Engineer: The target is a bacterial transcriptional regulator: MGFFSKLFGSKKSESKNEQVEPTHYNDYLIYPEAKQEGGQFRIAGRICKEINGELKTHHFIRSDLLSSRHDAETFMIKKSEMFIDQMGEKMFD
The starting antibody Fv, numbered sequentially along each chain: VH: QVQLVQSGAEVKKPGSSVKVSCKASGGSFSEDNIGWVRQAPGQGLEWMGVIDPLFRVTDYPQRFQGRVTITADESTATAYMELRSLRSDDTAVYYCARTYYDPEEGQLKEYWGQGTLVTVSS VL: DIQMTQSPSSLSASVGDRVTITCRASDMSKPGLNWYQHKPGEAPKLLIYSTSKLHTGVPSRFSGSGSGTDFTLTINNLQPEDFATYYCQQEYNGLLSFGGGTKVEIK

The predicted pose of the binder on its target:
Amino acid sequence: MGFFSKLFGSKKSESKNEQVEPTHYNDYLIYPEAKQEGGQFRIAGRICKEINGELKTHHFIRSDLLSSRHDAETFMIKKSEMFIDQMGEKMFD
Amino acid sequence: QVQLVQSGAEVKKPGSSVKVSCKASGGSFSEDNIGWVRQAPGQGLEWMGVIDPLFRVTDYPQRFQGRVTITADESTATAYMELRSLRSDDTAVYYCARTYYDPEEGQLKEYWGQGTLVTVSS
Amino acid sequence: DIQMTQSPSSLSASVGDRVTITCRASDMSKPGLNWYQHKPGEAPKLLIYSTSKLHTGVPSRFSGSGSGTDFTLTINNLQPEDFATYYCQQEYNGLLSFGGGTKVEIK
């Protein structure tokens, strides 16, 4: 059961966790969710947008593996912004 | 269906260059990296480099630095690998490869081109 | 550069056998390790990713394990179609490295 309303409906559930909030970009929400694999971190996460009252999600999962979670999540955000600029809503098709 | 289709076999002379194409279909071209690997006869697999077509950023192993150029054309969904100053030991089958995430299976799926034989002979 | 040392370089086995191929990385950085199958005239095929996870469509007779610098590919109940060369492969900080390969011959 998904609880996606927690991710959108709450500005914070804990004050110290504001840095886990999504990045806002051109009406999209970017959730960096790097996955640990074999001592490295995969560039991974979700790109979301509300379209006609429905939340659309693109799972942006890449082949890139980096040595730190911070770098993997930083690059996930950067690559997601470029992907949004190129693809727009076509990413949800 | 994701598919990578490479250009046809080539015969080249030493000192010349070759440019192999890799046309991607069935997914977003800029979603992920495209890598290039070769195999010379009787040899193992050898990584040649990678491109992120979204940023057009490349990376190459040191032994190919200066001889290989990988490019991408988003409008045609095609990646290219150019190898210059060809030598006889560059005779090999050249492959392109990439991944796409499959949400139904919850994993990255890897796709390969059919391979392009490049023969370098005098 | 990460050096991947595979052993053995070749082996002969019968249908139904259990075979084990090892791969040692020169660096203790502990990245996940992949295994590829390569048959003449075909593109390489990913079998195992992240050390132990089966890629889509790969039979369960293939398994991978390992930690640190030592990794193993195991083929249980060897089949005639398993004749191939097997490569370990590792990516770390943008560097990709393949092992030298293990040729598996079916008697």

Analyst: Every structure and binding call here is computed, not measured.

Engineer: Does heavy-chain D52L+L54M leave binding intact?

Analyst: No, predicted binding falls sharply. In CDR-H2, Asp52 forms salt bridges with target Arg62 and Lys79, while Leu54 rests against the helix bearing Met82 and Phe83. The variant has no reliable pose. Losing the charge is a plausible cause, but neither edit is isolated.

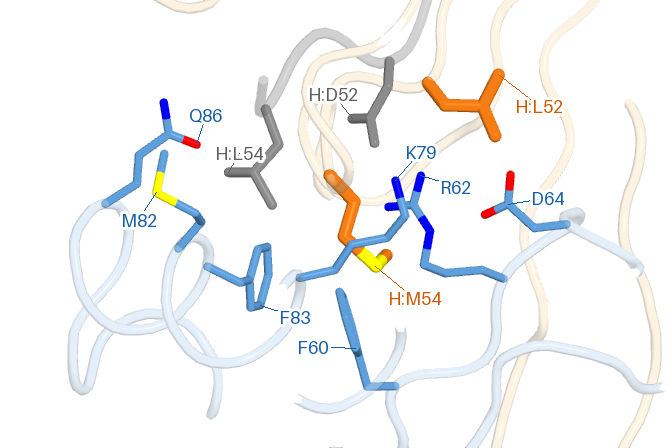
Heavy-chain D52L+L54M overlaid on the earlier pose near Arg62, Lys79 and Phe83, with old side chains gray, new ones orange and target residues blue. Throughout, dashed lines are the polar contacts of just the one model drawn; the description keeps to bonds found in a majority of the models.

Engineer: Predict the consequence of heavy-chain Y101V for target engagement.

Analyst: Probably much weaker engagement. Tyr101 in CDR-H3 lies against target strand residues His59 and Ile61. Valine keeps Ile61 and meets Arg42 but misses His59, and heavy-chain Glu31 loses target His58 and Phe60. The large ring may help seat the neighboring loop.

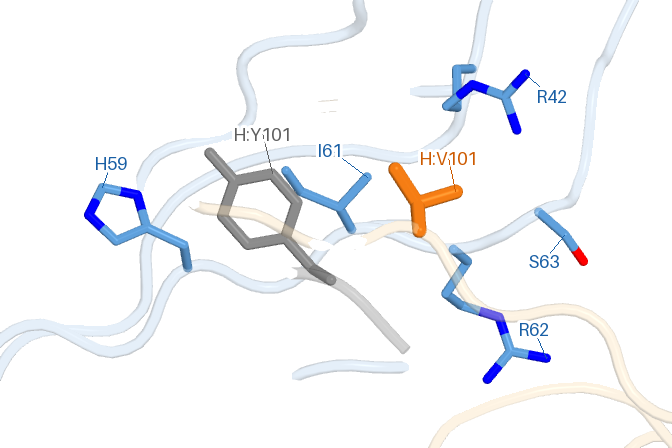
Heavy-chain Y101V near target Arg42, His59 and Ile61.

Engineer: Describe the binding consequence of heavy-chain T99V.

Analyst: Decline, as predicted. Thr99 in CDR-H3 only grazes target Ser63. Valine, with a methyl replacing the hydroxyl, packs against it, but the pose shifts and heavy-chain Leu108 leaves target Ile61, which may outweigh the gain.

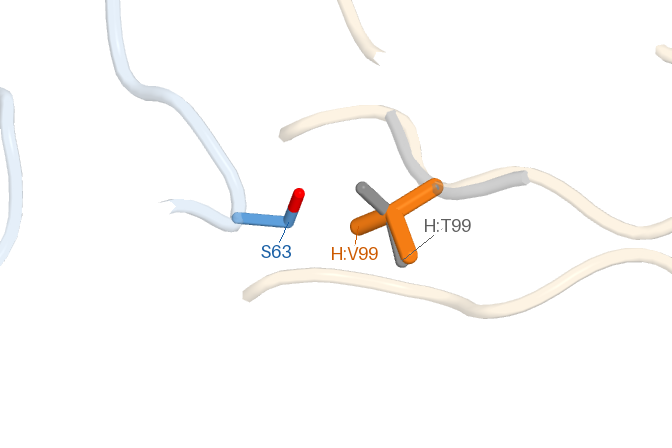
Heavy-chain T99V by target Ser63, with the old binder overlaid on the new pose.

Engineer: Give me a call on heavy-chain F55Y: keep, cut, or indifferent?

Analyst: Cut; predicted binding is far worse. Phe55 in CDR-H2 leans on target Lys78, Lys79 and Met82, and tyrosine yields no dependable pose. Its hydroxyl may be unwelcome beside methionine and the lysines' hydrocarbon stems.

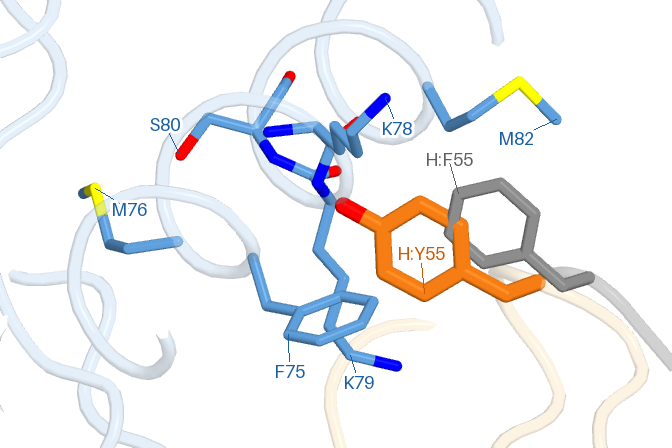
Heavy-chain F55Y overlaid on the earlier pose near target Lys78, Lys79 and Met82.

Engineer: Is heavy-chain L108Y bad news for binding?

Analyst: Yes, modelled binding suffers. Leu108 in CDR-H3 sits against target Arg42 and Ile61. Tyrosine keeps both and adds hydrogen bonds to Glu37 and Arg42, yet the pose moves. Fit may matter more here than extra bonds.

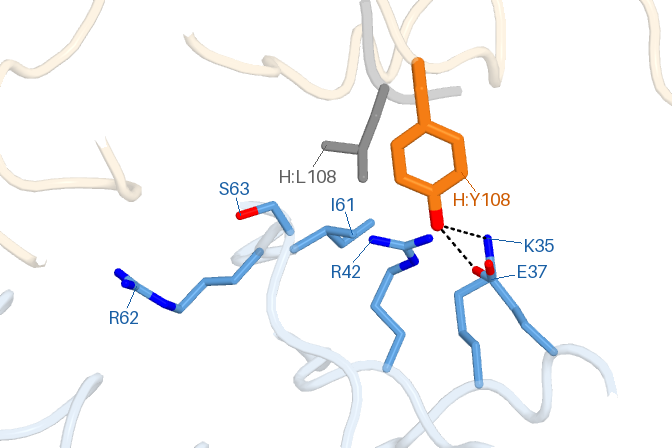
Heavy-chain L108Y near target Glu37, Arg42 and Ile61.

Engineer: Does light-chain E91D+Y92D leave binding intact?

Analyst: Yes, essentially untouched in the prediction, so the incumbent stays. In CDR-L3, either acid at 91 merely brushes target Gln40, Ser63 and Leu65. Asp92 gives up most of tyrosine's packing on Gln40 and the pose shifts, suggesting that this contact is dispensable.

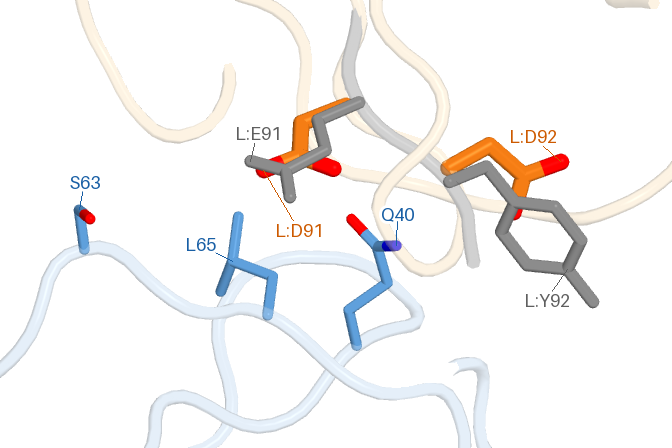
Light-chain E91D+Y92D near target Gln40, Ser63 and Leu65, with the old binder overlaid on the new pose.

Engineer: Predict the consequence of heavy-chain Y100L for target engagement.

Analyst: Probably stronger engagement, and this becomes the incumbent. Neither tyrosine nor leucine at this CDR-H3 position touches the target steadily, though neighboring Thr99 now packs against target Ser63. Leucine may let the loop settle better, but the contacts don't establish why.

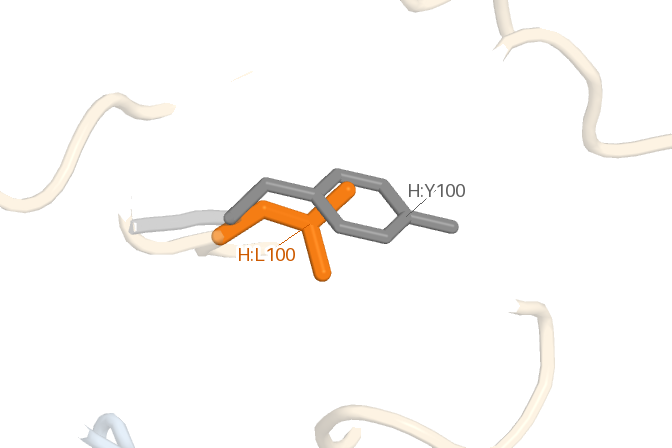
Heavy-chain Y100L, with no target residue close enough to draw.

Engineer: With Leu100 carried forward, what is your verdict on heavy-chain L108I?

Analyst: Decline, and a steep one by prediction. In the incumbent, Leu108 touches target Arg62 as well as Arg42 and Ile61. Isoleucine loses Arg62 and the pose shifts. It is similarly greasy but branches nearer the backbone, so shape seems to be the issue.

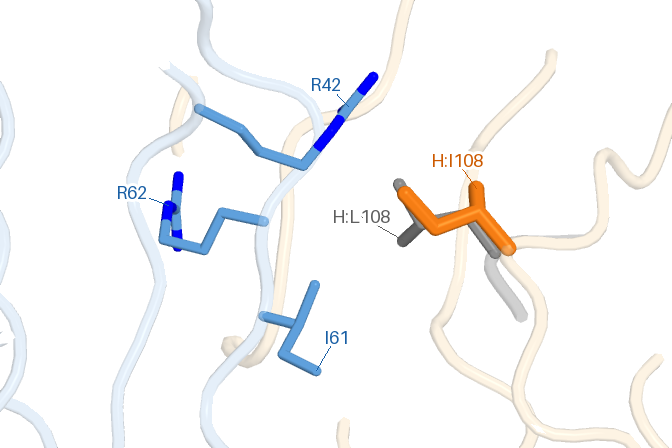
Heavy-chain L108I near target Arg42, Ile61 and Arg62.

Engineer: Keep, cut, or indifferent on heavy-chain D32E?

Analyst: Cut; computed binding worsens greatly. Asp32 in CDR-H1 makes a salt bridge with target Arg62 and hydrogen bonds to Ser63's side chain and backbone. Glutamate keeps those hydrogen bonds but loses the bridge, and heavy-chain Tyr101 slips off target His59. The extra methylene probably misplaces the charge.

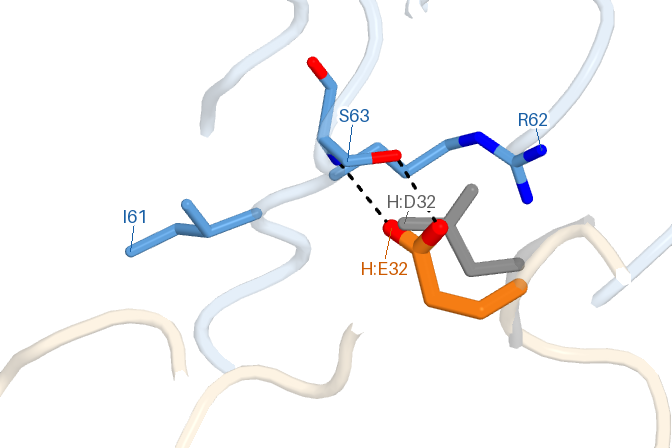
Heavy-chain D32E near target Arg62 and Ser63, with the old binder overlaid on the new pose.

Engineer: Is heavy-chain E31K bad news?

Analyst: Yes, binding is expected to suffer. Glu31 in CDR-H1 hydrogen-bonds to target His58, packs against Phe60 and Phe83, and bonds to Arg62 through its own backbone. Lysine preserves all this and adds a bond to His59's backbone, but heavy-chain Tyr101 loses His59. That loss or the reversed charge could be responsible.

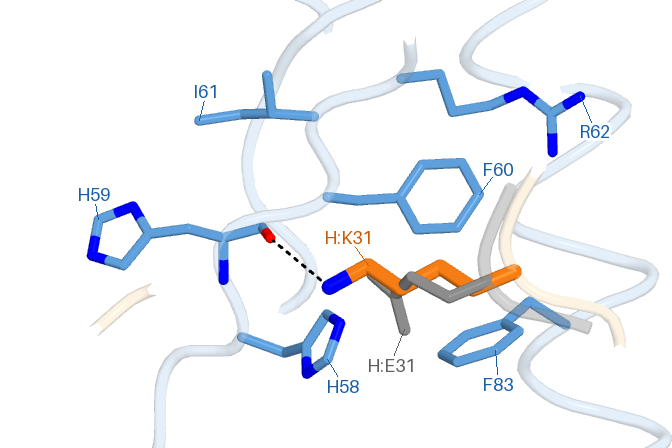
Heavy-chain E31K near target His58, His59, Phe60 and Phe83.

Engineer: On the Leu100 incumbent, does heavy-chain F55Y leave binding intact?

Analyst: No, it impairs predicted binding. This time there is a pose, with tyrosine resting on target Lys79 and Met82 just as phenylalanine does. The contacts don't explain the drop, though the hydroxyl finds no partner on the target.

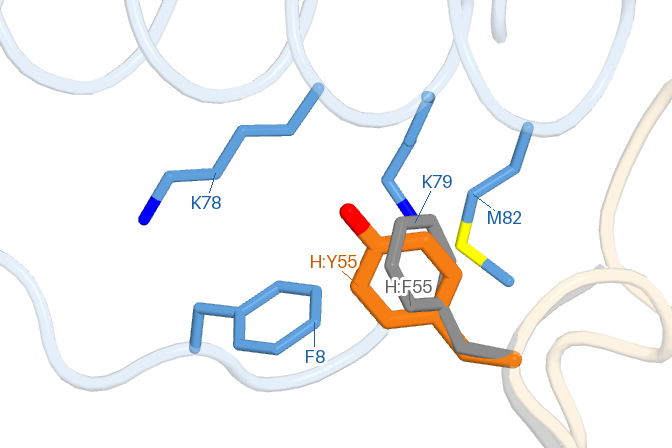
Heavy-chain F55Y near target Lys79 and Met82, with the old binder overlaid on the new pose.

Engineer: Predict how heavy-chain D32K+F55V affects engagement.

Analyst: Probably far weaker engagement, with no trustworthy pose. Lysine puts a positive charge where Asp32 pairs with target Arg62, and valine removes the ring that covers Lys79 and Met82. Either could be damaging, and this variant can't separate them.

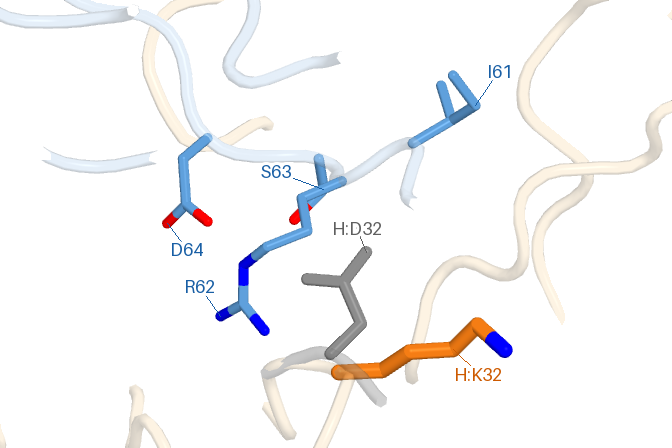
Heavy-chain D32K overlaid on the earlier pose near target Arg62, Ser63 and Asp64.

Engineer: A verdict on heavy-chain Y101V, now alongside Leu100?

Analyst: Decline, predicted to be large again. Valine trades target His59 for Arg62 and Ser63 while holding Ile61. The pose shifts, and heavy-chain Glu31 loses target His58, Phe60 and Phe83. Both backgrounds suggest that Tyr101 helps keep CDR-H1 in place.

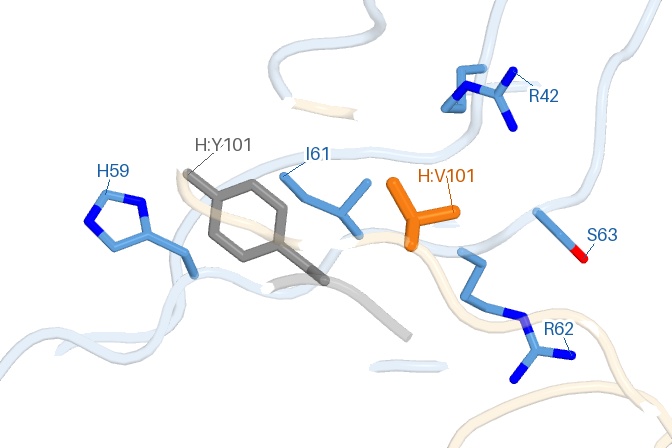
Heavy-chain Y101V near target His59, Ile61, Arg62 and Ser63.

Engineer: Your call on heavy-chain E31D+D32T?

Analyst: Cut; modelled binding is much worse. The shorter Asp31 keeps target His58 and Phe83 but loses Phe60. Thr32 still hydrogen-bonds to target Ser63 but, being neutral, cannot form the salt bridge with Arg62. Heavy-chain Ser30 gains contacts with target Arg62 and Phe83, apparently too little compensation. Neither edit can be singled out.

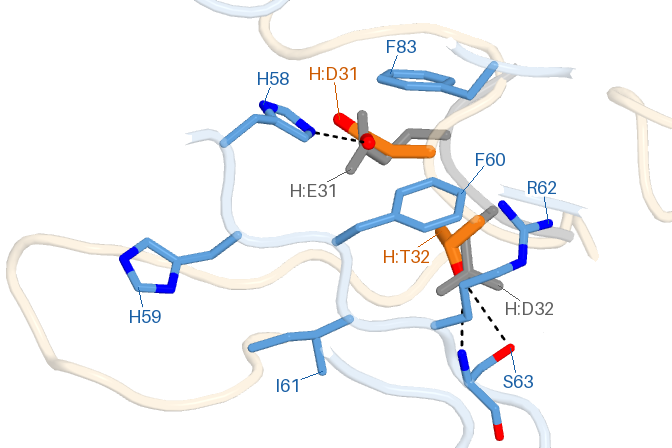
Heavy-chain E31D+D32T near target His58, Phe60, Arg62 and Ser63.

Engineer: Is heavy-chain L108Y + light-chain E91S bad news for binding?

Analyst: Yes, predicted binding drops. Tyr108 hydrogen-bonds to target Arg42 but gives up Arg62, while Ser91 loses a faint touch on Ser63. Heavy-chain Thr99 and Tyr101 also come off target Ser63 and His59, respectively. This agrees with L108Y alone, though E91S may contribute.

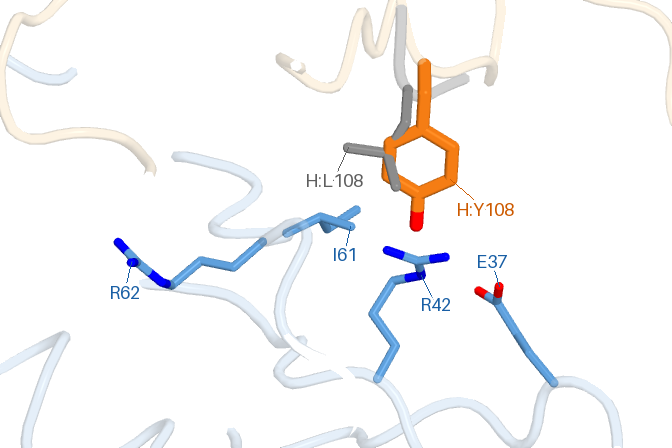
Heavy-chain L108Y near target Arg42, Ile61 and Arg62.

Engineer: Does heavy-chain S28I + light-chain G32V leave binding intact?

Analyst: Yes, and it improves predicted binding, so the pair joins Leu100 in the incumbent. In CDR-H1, the incumbent's Ser28 touches target Phe83, and isoleucine covers Met87 too. In CDR-L1, Gly32 has no steady contact, whereas valine packs against target Leu65. The pose shifts, and light-chain Glu91 also meets that leucine. Both edits plausibly bury nonpolar surface, but neither earns sole credit.

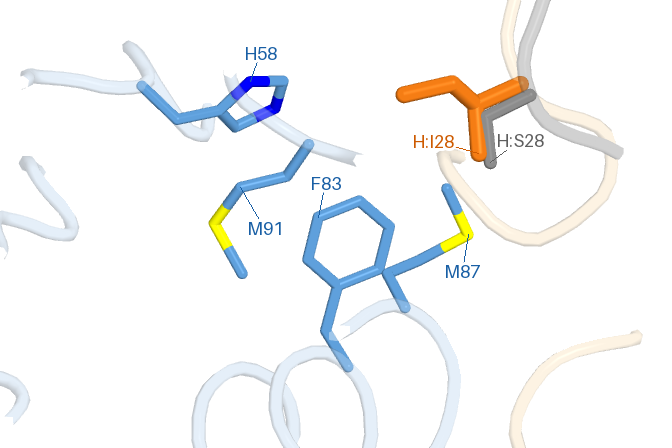
Heavy-chain S28I near target Phe83 and Met87.

Engineer: On that incumbent, predict the consequence of heavy-chain D32L.

Analyst: Probably much weaker engagement. Leucine only skims target Arg62, forfeiting the salt bridge and the hydrogen bonds to Ser63. Heavy-chain Thr99 and Leu108 lose their grip on the same target loop. Aspartate's polar bonds seem to outweigh any cost of sitting near the like-charged target Asp64.

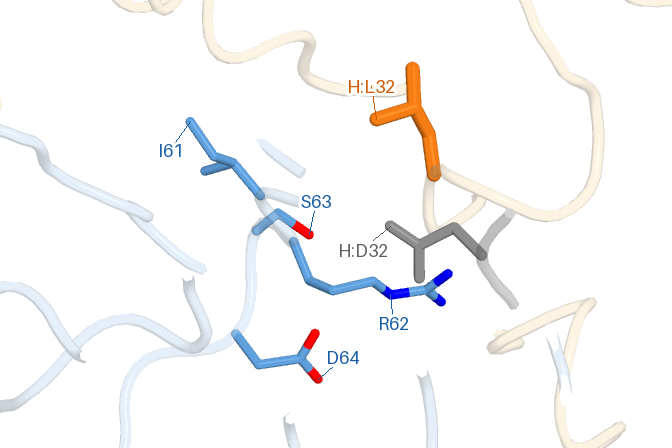
Heavy-chain D32L near target Arg62, Ser63 and Asp64.

Engineer: Which design comes out best overall?

Analyst: The one carrying heavy-chain S28I+Y100L and light-chain G32V. It is predicted to bind better than the start, with a confidently modelled interface: VH: QVQLVQSGAEVKKPGSSVKVSCKASGGIFSEDNIGWVRQAPGQGLEWMGVIDPLFRVTDYPQRFQGRVTITADESTATAYMELRSLRSDDTAVYYCARTLYDPEEGQLKEYWGQGTLVTVSS VL: DIQMTQSPSSLSASVGDRVTITCRASDMSKPVLNWYQHKPGEAPKLLIYSTSKLHTGVPSRFSGSGSGTDFTLTINNLQPEDFATYYCQQEYNGLLSFGGGTKVEIK

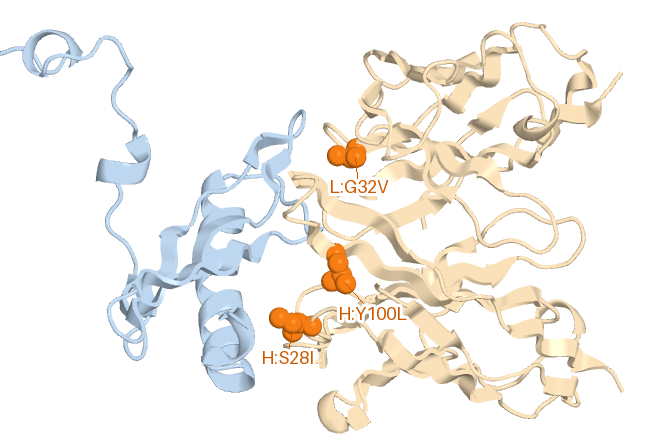
The final complex, target pale blue and binder pale orange, with side chains that differ from the start as orange spheres.

Engineer: What does this target want from a binder?

Analyst: The predictions favor a polar center around target Arg62 and Ser63. Heavy-chain Asp32 supplies a short acid there, accompanied by hydrogen bonds from Asn33 and by Asp52, which pairs with target Arg62 and Lys79. Beside it, they prefer heavy-chain Glu31 reaching target His58 and Phe60.

Around that center they favor closely fitted, largely nonpolar side chains. On the heavy chain, that means Tyr101 against target His59 and Ile61, Leu108 against Arg42 and Ile61, and Phe55, alongside Leu54, against Lys79 and Met82. They also favor heavy-chain Leu100 away from the target, and the pairing of heavy-chain Ile28 with light-chain Val32, which reach target Met87 and Leu65, respectively.

They argue against lengthening or neutralizing heavy-chain Asp32, reversing Glu31's charge, shrinking Tyr101, adding a hydroxyl to Phe55, removing the one on Thr99, or reshaping Leu108. Even conservative swaps can weaken predicted binding here, and extra hydrogen bonds don't guarantee a gain.